Student: The target is the RrF2 family transcriptional regulator from unclassified Shimia, and the binder is a nanobody.
Target sequence: MRITKRTNIAMCVLMYCAANPNRLVTKHEIAAECNASENHLAQVIHKLALLGFLETQRGRSGGVRLAHKQEDICIGEIFRAIEGPFPVEECCAGTEIGCDHAATERLQDILREAAEAFYTRLDQVTLAALMDATDISAISPS
Starting nanobody: DVQLQASGGGSVQAGGSLRLSCVASQNILDFYGMGWYRQVPGSQRERVALILGENLNYAGSVEGRFTISRDNAKNSIYLQMNNLKPEDSAVYYCRAINEEAYWGQGTQVTVSS

Folding the sequences together gives this model.
């Protein structure tokens, strides 16, 4: 399983907003802190806003903030929504003669269970819990 | 287009019970998460109970008193609210999430002392 750049940027955005809970943060400061292009950042912020994790405000004094308390955001929700379902059907994809159909189905079931275990672990972690265990002074100016 | 229809709100005295229902317009197995949030005027919505994959997540303030459940055949989730307290008074919203997030209309719960 490989975590996409989109998911990495999403987590960086959320952690930066969580580190600045009492103000709107700008796209420019997030782009600088997350080392992300403004185009990718805008797409990720838009997605997170559509999912209801961020609120955005237009205008010169506008910015981005968390739409919910950081203790109410499970990081498994983010990963599930951005990564989507694990493509277990691609196991043995392009395999010709000799692939045991029953063994292939058993493998797909096991991989589905492993993918669910991965997300289940992430579902148990809130954004707040993640921030407690991490020094974020490099992201949030004091 | 996903529609979530929440119902079951009302007025009850402290110590009472209510059961909220949320019916989805599509198969609820297509969602990664479903649950209940609540909102008091002037505050952000807060999580009450969430089904996320195989996990049940409850806010600490409701754990032991509220139970979320799912009926896949009826495309529904429920929130059984027991031993209600005045601080549980809020508008309760049903939410479902996959690659998008969907909200039901709110249902008012009022608990009088």
């Amino acid at each position: 399983m490989r975590i996409t750049k989109r998911t990495n940027i999403a987590m960086c955005v959320l952690m930066y907003c969580a580190a600045n809970p009492n103000r709107l943060v700008t796209k420019h400061e997030i782009a600088a802190e997350c080392n992300a292009s403004e185009n990718h950042l805008a797409q990720v912020i838009h997605k997170l806003a559509l999912l209801g994790f961020l609120e955005t405000q237009r205008g010169r004094s506008g910015g981005v903030r968390l739409a919910h308390k950081q203790e109410d955001i499970c990081i498994g929700e983010i990963f599930r929504a951005i990564e989507g379902p694990f493509p277990v059907e691609e196991c043995c994809a392009g395999t010709e003669i000799g692939c045991d159909h029953a063994a292939t189905e058993r493998l797909q079931d096991i991989l589905r269970e492993a993918a669910e275990a991965f997300y289940t672990r992430l579902d148990q972690v809130t954004l707040a819990a993640l921030m407690d265990a991490t020094d974020i002074s490099a992201i949030s100016p004091s | 287009d996903v529609q979530l229809q929440a119902s079951g709100g009302g007025s009850v005295q402290a110590g009472g019970s209510l059961r909220l229902s949320c019916v989805a317009s599509q198969n609820i197995l297509d969602f990664y998460g479903m649950g209940w949030y609540r909102q008091v005027p002037g505050s952000q919505r807060e999580r009450v109970a969430l089904i996320l994959g195989e996990n049940l997540n409850y806010a600490g303030s409701v754990e032991g008193r509220f139970t979320i459940s799912r009926d896949n055949a009826k495309n529904s989730i429920y929130l059984q609210m027991n031993n209600l307290k005045p601080e549980d008074s809020a508008v309760y919203y049903c939410r479902a999430i996959n690659e998008e997030a969907y909200w039901g209309q709110g249902t008012q719960v009022t608990v009088s002392s």
Both the complexes and the changes in binding discussed here come from a computer model judging predicted interfaces, not from experiments.

Student: Round 1 makes three mutations in the nanobody's CDR2 together: L50I + G53R + N57P. How does it fare?

Tutor: Predicted affinity falls sharply, and the model can no longer place the nanobody with confidence. So the starting design remains the working design. (Nanobody numbers simply count along its chain.) In that design, Leu50 lightly touches the target's Glu77, Gly53 sits near Arg80, Glu116 and Asp123, and Asn57 brushes Asp123. These are modest contacts, but three changes in one loop may disturb its shape, proline being especially rigid. The round can't say which mutation does the harm.

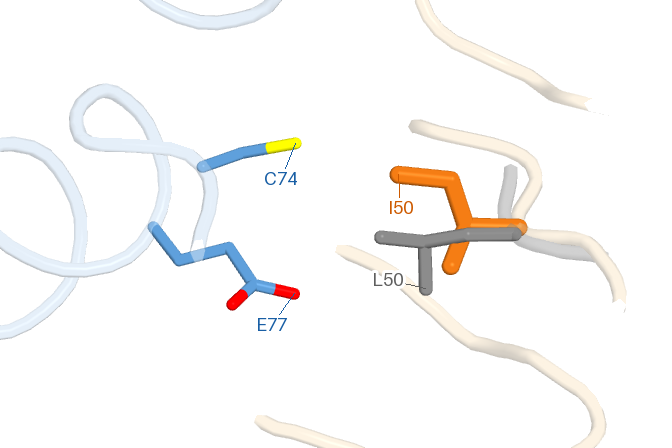
Close-up of L50I near the target's Cys74 and Glu77, laid onto the earlier design's pose, with the old side chain gray, the new one orange and the target blue. The close-ups each come from a single predicted structure, whose polar contacts are dashed; the discussion ignores those that don't recur across predictions.

Student: Round 2 spreads its changes over three loops: Y32E in CDR1, L52W in CDR2 and E99Y in CDR3. What happens?

Tutor: Another large drop in predicted affinity, again without a trustworthy pose, so none of the three is kept. Before the change, Tyr32 rests against the target's Arg80, Ala81 and Gly84, Leu52 lies against Glu77 and Asp123, and the backbone of Glu99 hydrogen-bonds to Lys47. Y32E removes an aromatic ring, L52W adds bulk and E99Y removes a negative charge near a lysine. Any of these could plausibly hurt, but they were only tried together.

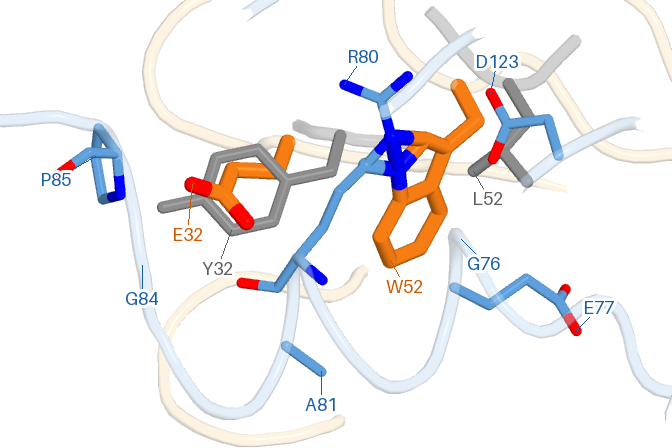
Close-up of L52W and Y32E with the target's Gly76, Glu77, Arg80, Ala81, Gly84, Pro85 and Asp123.

Student: Round 3 is a single mutation, G53D in CDR2. Does an acid near the target's Arg80 help?

Tutor: No, predicted affinity falls a long way and the pose is lost, so Gly53 stays. Arg80 is nearby, but so are Glu116 and Asp123. Glycine has no side chain, so a likely reason is that there is little room for one here. That would also fit round 1, where G53R was part of a failing set.

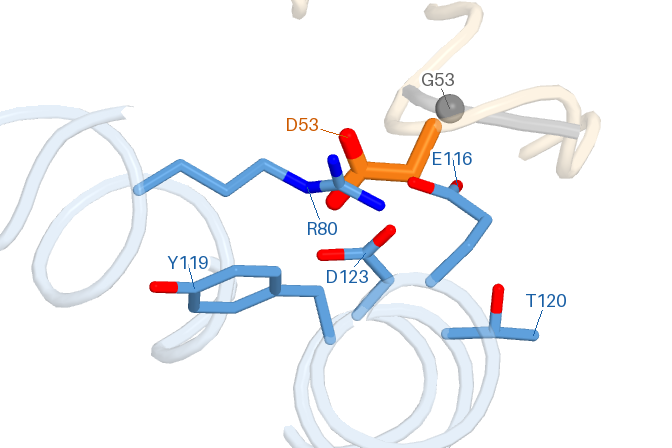
Close-up of G53D, laid onto the earlier design's pose, with the target's Arg80, Glu116, Tyr119, Thr120 and Asp123.

Student: Round 4 turns to CDR3 with I97Q. Ile97 lies against the target's Leu51 and Phe53. Can glutamine take over?

Tutor: It can't, according to the model: predicted affinity drops heavily and no reliable placement survives. Ile97 is not replaced. Leu51 and Phe53 are both greasy, and a polar amide is probably a poor partner for them.

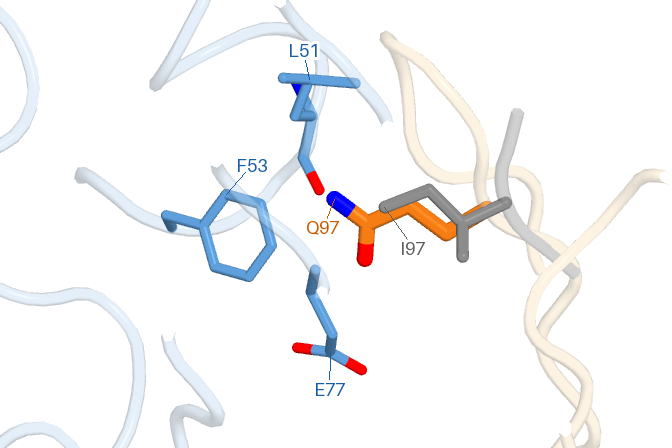
Close-up of I97Q, laid onto the earlier design's pose, with the target's Leu51, Phe53 and Glu77.

Student: Round 5 tries I97L at the same position, keeping it greasy but changing its shape. And this one?

Tutor: Predicted affinity rises, and I97L joins the working design. The whole pose shifts. Leu97 now lies mainly against Glu77, while Phe31 in CDR1 comes to rest on Arg80 and Gly84 and its backbone hydrogen-bonds to Arg80. In exchange, the side chain of Gln44 loses its hydrogen bonds to the backbone of Leu66 and Ala67, and the backbone of Arg47 loses one to Asp72. With contacts both won and lost, the list doesn't really explain the gain.

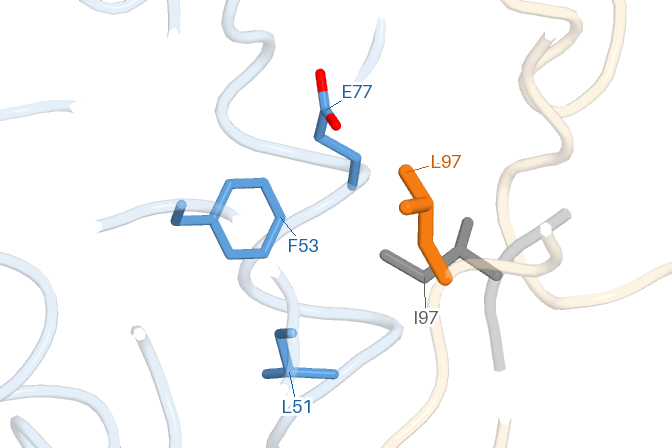
Close-up of I97L with the target's Leu51, Phe53 and Glu77.

Student: Round 6 combines L52M in CDR2 with R95L and N98T in CDR3. What does the model say?

Tutor: Predicted affinity falls far, with no dependable pose, and the working design stands. In it, Leu52 packs against the target's Cys74, Gly76, Glu77 and Asp123. Arg95 lies on Leu51 and its side chain hydrogen-bonds to the backbone of Leu50, while Asn98 makes only light contact with Leu51. R95L gives up a charged group that can hydrogen-bond, which may well matter, but the round doesn't separate it from the other two.

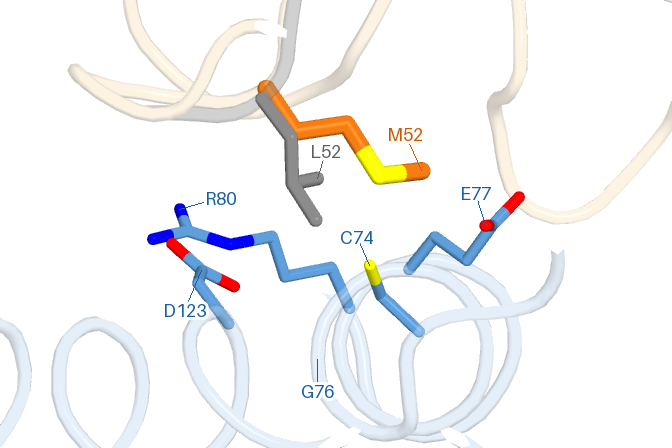
Close-up of L52M, laid onto the earlier design's pose, with the target's Cys74, Gly76, Glu77, Arg80 and Asp123.

Student: Round 7 is F31I + L52F + E99D, one mutation in each CDR. Does E99D at least keep the charge?

Tutor: It does, yet the set as a whole brings a steep fall in predicted affinity and an uncertain pose, so it is dropped. Phe31 had been covering Arg80, Gly84, Pro85 and Tyr119, Leu52 its usual patch around Glu77, and Glu99 had been forming a salt bridge with Lys47. Aspartate is shorter than glutamate and may not reach as well, but blame can't be assigned among the three.

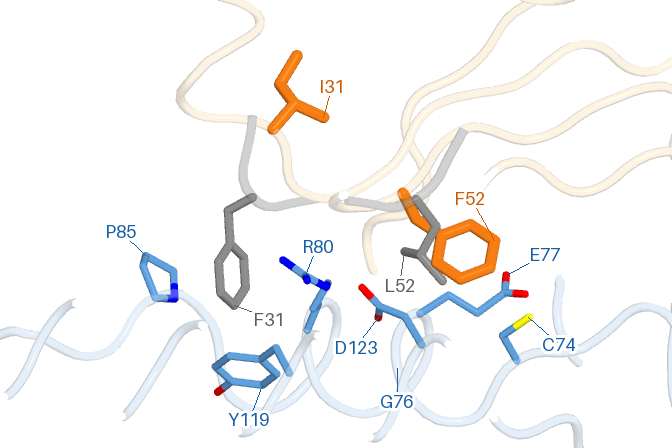
Close-up of L52F and F31I, laid onto the earlier design's pose, with the target's Cys74, Gly76, Glu77, Arg80, Pro85, Tyr119 and Asp123.

Student: Round 8 is A101V in CDR3. Ala101 has no steady contact with the target in the working design. Does a slightly larger side chain change anything?

Tutor: A great deal: predicted affinity rises strongly, and A101V is carried forward. Val101 packs against Leu51 and Gly52, and its backbone pairs with that of Leu50 through a hydrogen bond. The pose shifts again, so Arg47 now packs on Asp72 and its side chain hydrogen-bonds to the backbone of Glu71, while the backbone of Arg45 bonds to His68. Phe31 loses its contacts with Arg80 and Gly84. The extra greasy surface against Leu51 probably contributes.

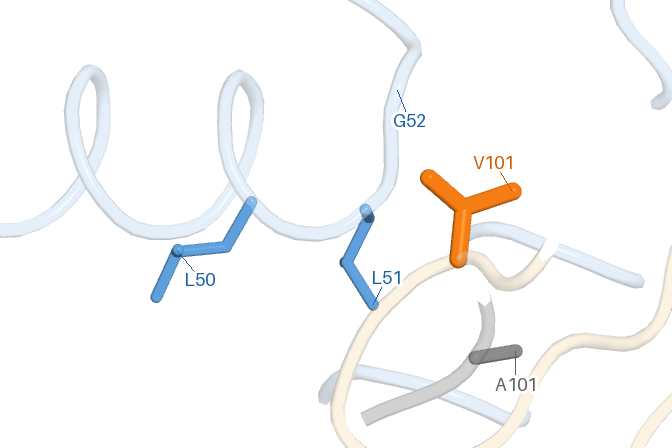
Close-up of A101V with the target's Leu50, Leu51 and Gly52, the old binder laid onto the new pose.

Student: Round 9 tests L50F by itself. Leu50 only grazes Cys74 and Glu77, so is there room for a ring?

Tutor: Apparently not. Predicted affinity plunges, the pose becomes unreliable, and Leu50 is retained. Phenylalanine is larger and flatter than leucine, so a poor fit is the likeliest reading. Light contact with the target doesn't make a position free to change.

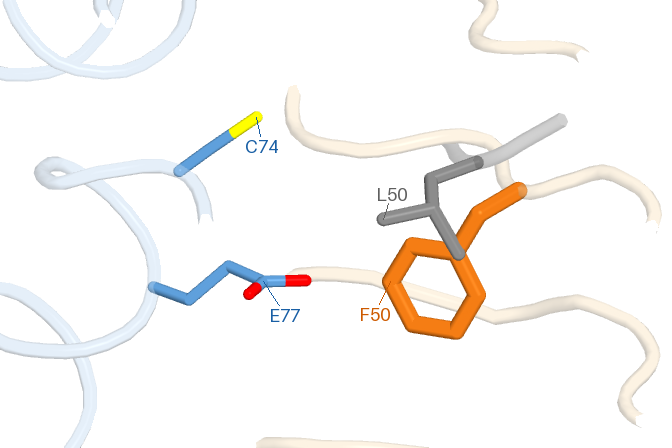
Close-up of L50F with the target's Cys74 and Glu77.

Student: Round 10 goes back to position 97 with L97R. The target's Glu77 is right there, so would a positive charge pay off?

Tutor: Predicted affinity falls, though less drastically than in many rounds, and Leu97 stays. The arginine does form a salt bridge with Glu77, and its side chain hydrogen-bonds to the backbone of Leu51 while still packing on Leu51 and Phe53. Tyr32, however, comes away from Arg80. Perhaps placing a charge beside greasy Leu51 and Phe53 costs more than the new bonds return, which also fits the result for I97Q.

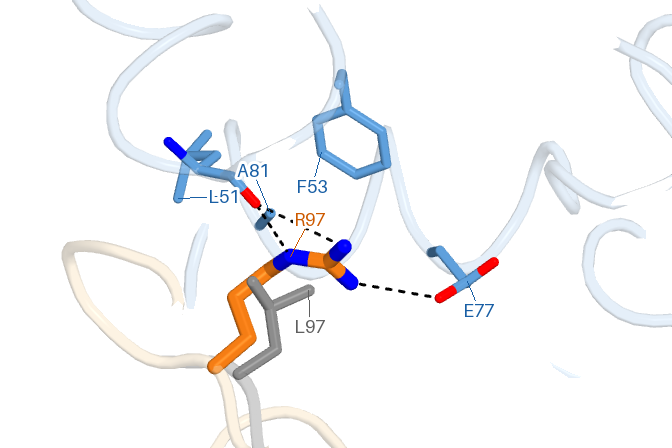
Close-up of L97R with the target's Leu51, Phe53, Glu77 and Ala81.

Student: Round 11 is G33Q in CDR1, where Gly33 sits close to Glu77. Could glutamine add a useful hydrogen bond?

Tutor: It adds one, to Asp123, yet predicted affinity falls severely and the mutation is left out. Tyr37 also gains a hydrogen bond to Glu77, but Tyr32 loses its packing on Arg80 and Ala81, and Arg47 loses its salt bridge with Asp72. The likely trouble is size: a long side chain in place of none seems to push its neighbors out of position.

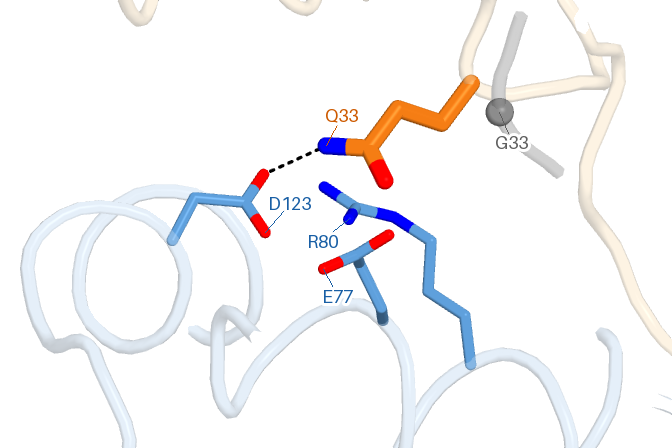
Close-up of G33Q with the target's Glu77, Arg80 and Asp123.

Student: Round 12 groups Y32W in CDR1 with L52I and N55W in CDR2. Tryptophan is still aromatic at 32. Is that enough?

Tutor: Not in this company: predicted affinity collapses, along with confidence in the pose, and the working design is unchanged. There, Tyr32 covers Arg80, Ala81 and Pro85, Leu52 packs on Glu77 and Asp123, and Asn55 hydrogen-bonds to Thr120 and Asp123. N55W swaps a small polar group for a bulky ring, a plausible problem, but the round doesn't isolate it.

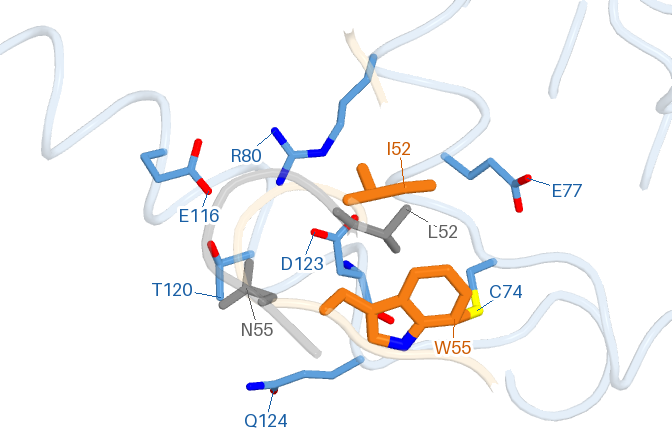
Close-up of N55W and L52I with the target's Cys74, Glu77, Arg80, Glu116, Thr120, Asp123 and Gln124.

Student: Round 13 finally takes position 52 alone, with L52A. How much does that leucine matter?

Tutor: Enough that predicted affinity falls without it, so Leu52 stays. Alanine still touches Asp123 but no longer reaches Glu77, and Asn55 loses its contacts with Thr120 and Asp123. Arg47's backbone regains a hydrogen bond to Asp72, which doesn't make up the difference. The smaller side chain probably leaves a gap.

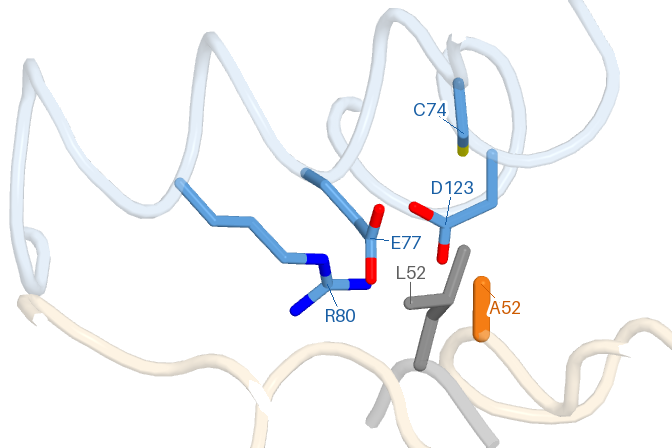
Close-up of L52A with the target's Cys74, Glu77, Arg80 and Asp123.

Student: Round 14 joins N55T in CDR2 with N98L and E100Q in CDR3. What is the verdict?

Tutor: Predicted affinity rises, and all three mutations enter the working design. The contacts don't explain why. Thr55 packs on Asp123 but lacks asparagine's hydrogen bonds, Leu98 touches Leu51 and Ala81 as lightly as Asn98 did, and Gln100 packs on Leu50 just as Glu100 did. Elsewhere Leu52 gains contact with Cys74, while Glu99 loses its salt bridge with Lys47. The credit belongs to the set, not to any one member.

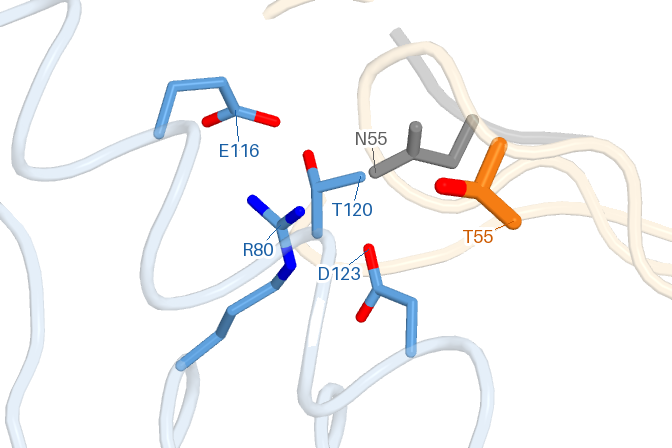
Close-up of N55T with the target's Arg80, Glu116, Thr120 and Asp123.

Student: Round 15 is T55K, which puts a positive charge near the target's Asp123. Does it find a partner?

Tutor: Predicted affinity stays about level, so Thr55 is kept. Lys55 packs on Thr120 instead of Asp123 and forms no salt bridge, and Asn57 loses its hydrogen bond to the backbone of Asp123. Those small shifts may simply cancel out.

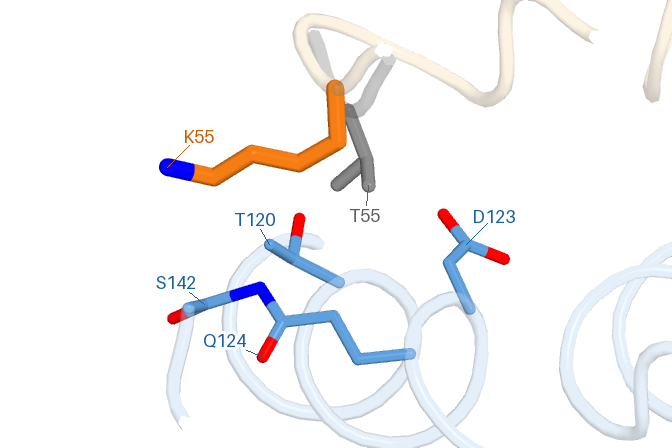
Close-up of T55K with the target's Thr120, Asp123, Gln124 and Ser142.

Student: So which design comes out on top?

Tutor: The one from round 14, which carries I97L, A101V, N55T, N98L and E100Q. Its predicted affinity is far above the starting design's, and the model is confident of its pose.
Best design: DVQLQASGGGSVQAGGSLRLSCVASQNILDFYGMGWYRQVPGSQRERVALILGETLNYAGSVEGRFTISRDNAKNSIYLQMNNLKPEDSAVYYCRALLEQVYWGQGTQVTVSS

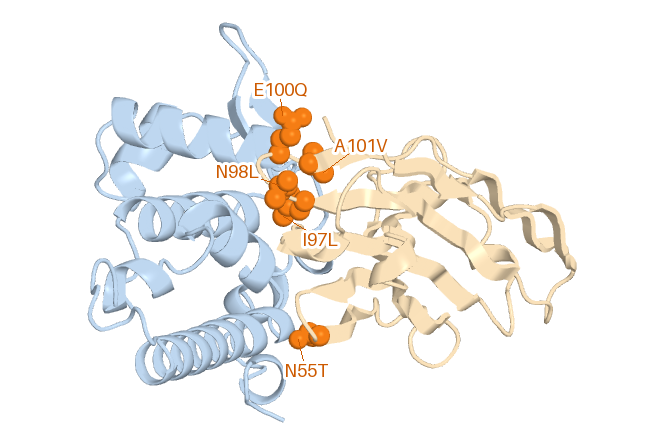
The whole final complex, with the target pale blue, the binder pale orange and the side chains that differ from the start shown as orange spheres.

Student: What does this target want from a binder, then?

Tutor: The predictions favor greasy side chains in CDR3 against the target's Leu51 and Phe53: leucine at 97, rather than isoleucine, glutamine or arginine, and valine rather than alanine at 101. In CDR2 they favor leucine at 52, since alanine alone weakens the prediction and tryptophan, methionine, phenylalanine and isoleucine each appear only in failing sets. Leucine also looks best at 50, where phenylalanine fails alone.

Glycines 33 and 53 are best left without side chains. Position 55 accepts threonine or lysine about equally, while tryptophan there is doubtful, having failed only in company.

Some advice is more tentative. Tyr32 packs on Arg80 and Ala81, Arg95 forms a salt bridge with Glu77, and the backbone of Glu99 bonds to Lys47. Keeping all three seems prudent, but their replacements were never tested alone. In the framework, Gln44, Arg45 and Arg47 hold the Leu66 to Asp72 stretch and were never varied.

Above all, avoid bulk where the fit is close, and don't count on a new charge or hydrogen bond to repay a lost greasy contact: L97R and G33Q both gain bonds and still lose predicted affinity.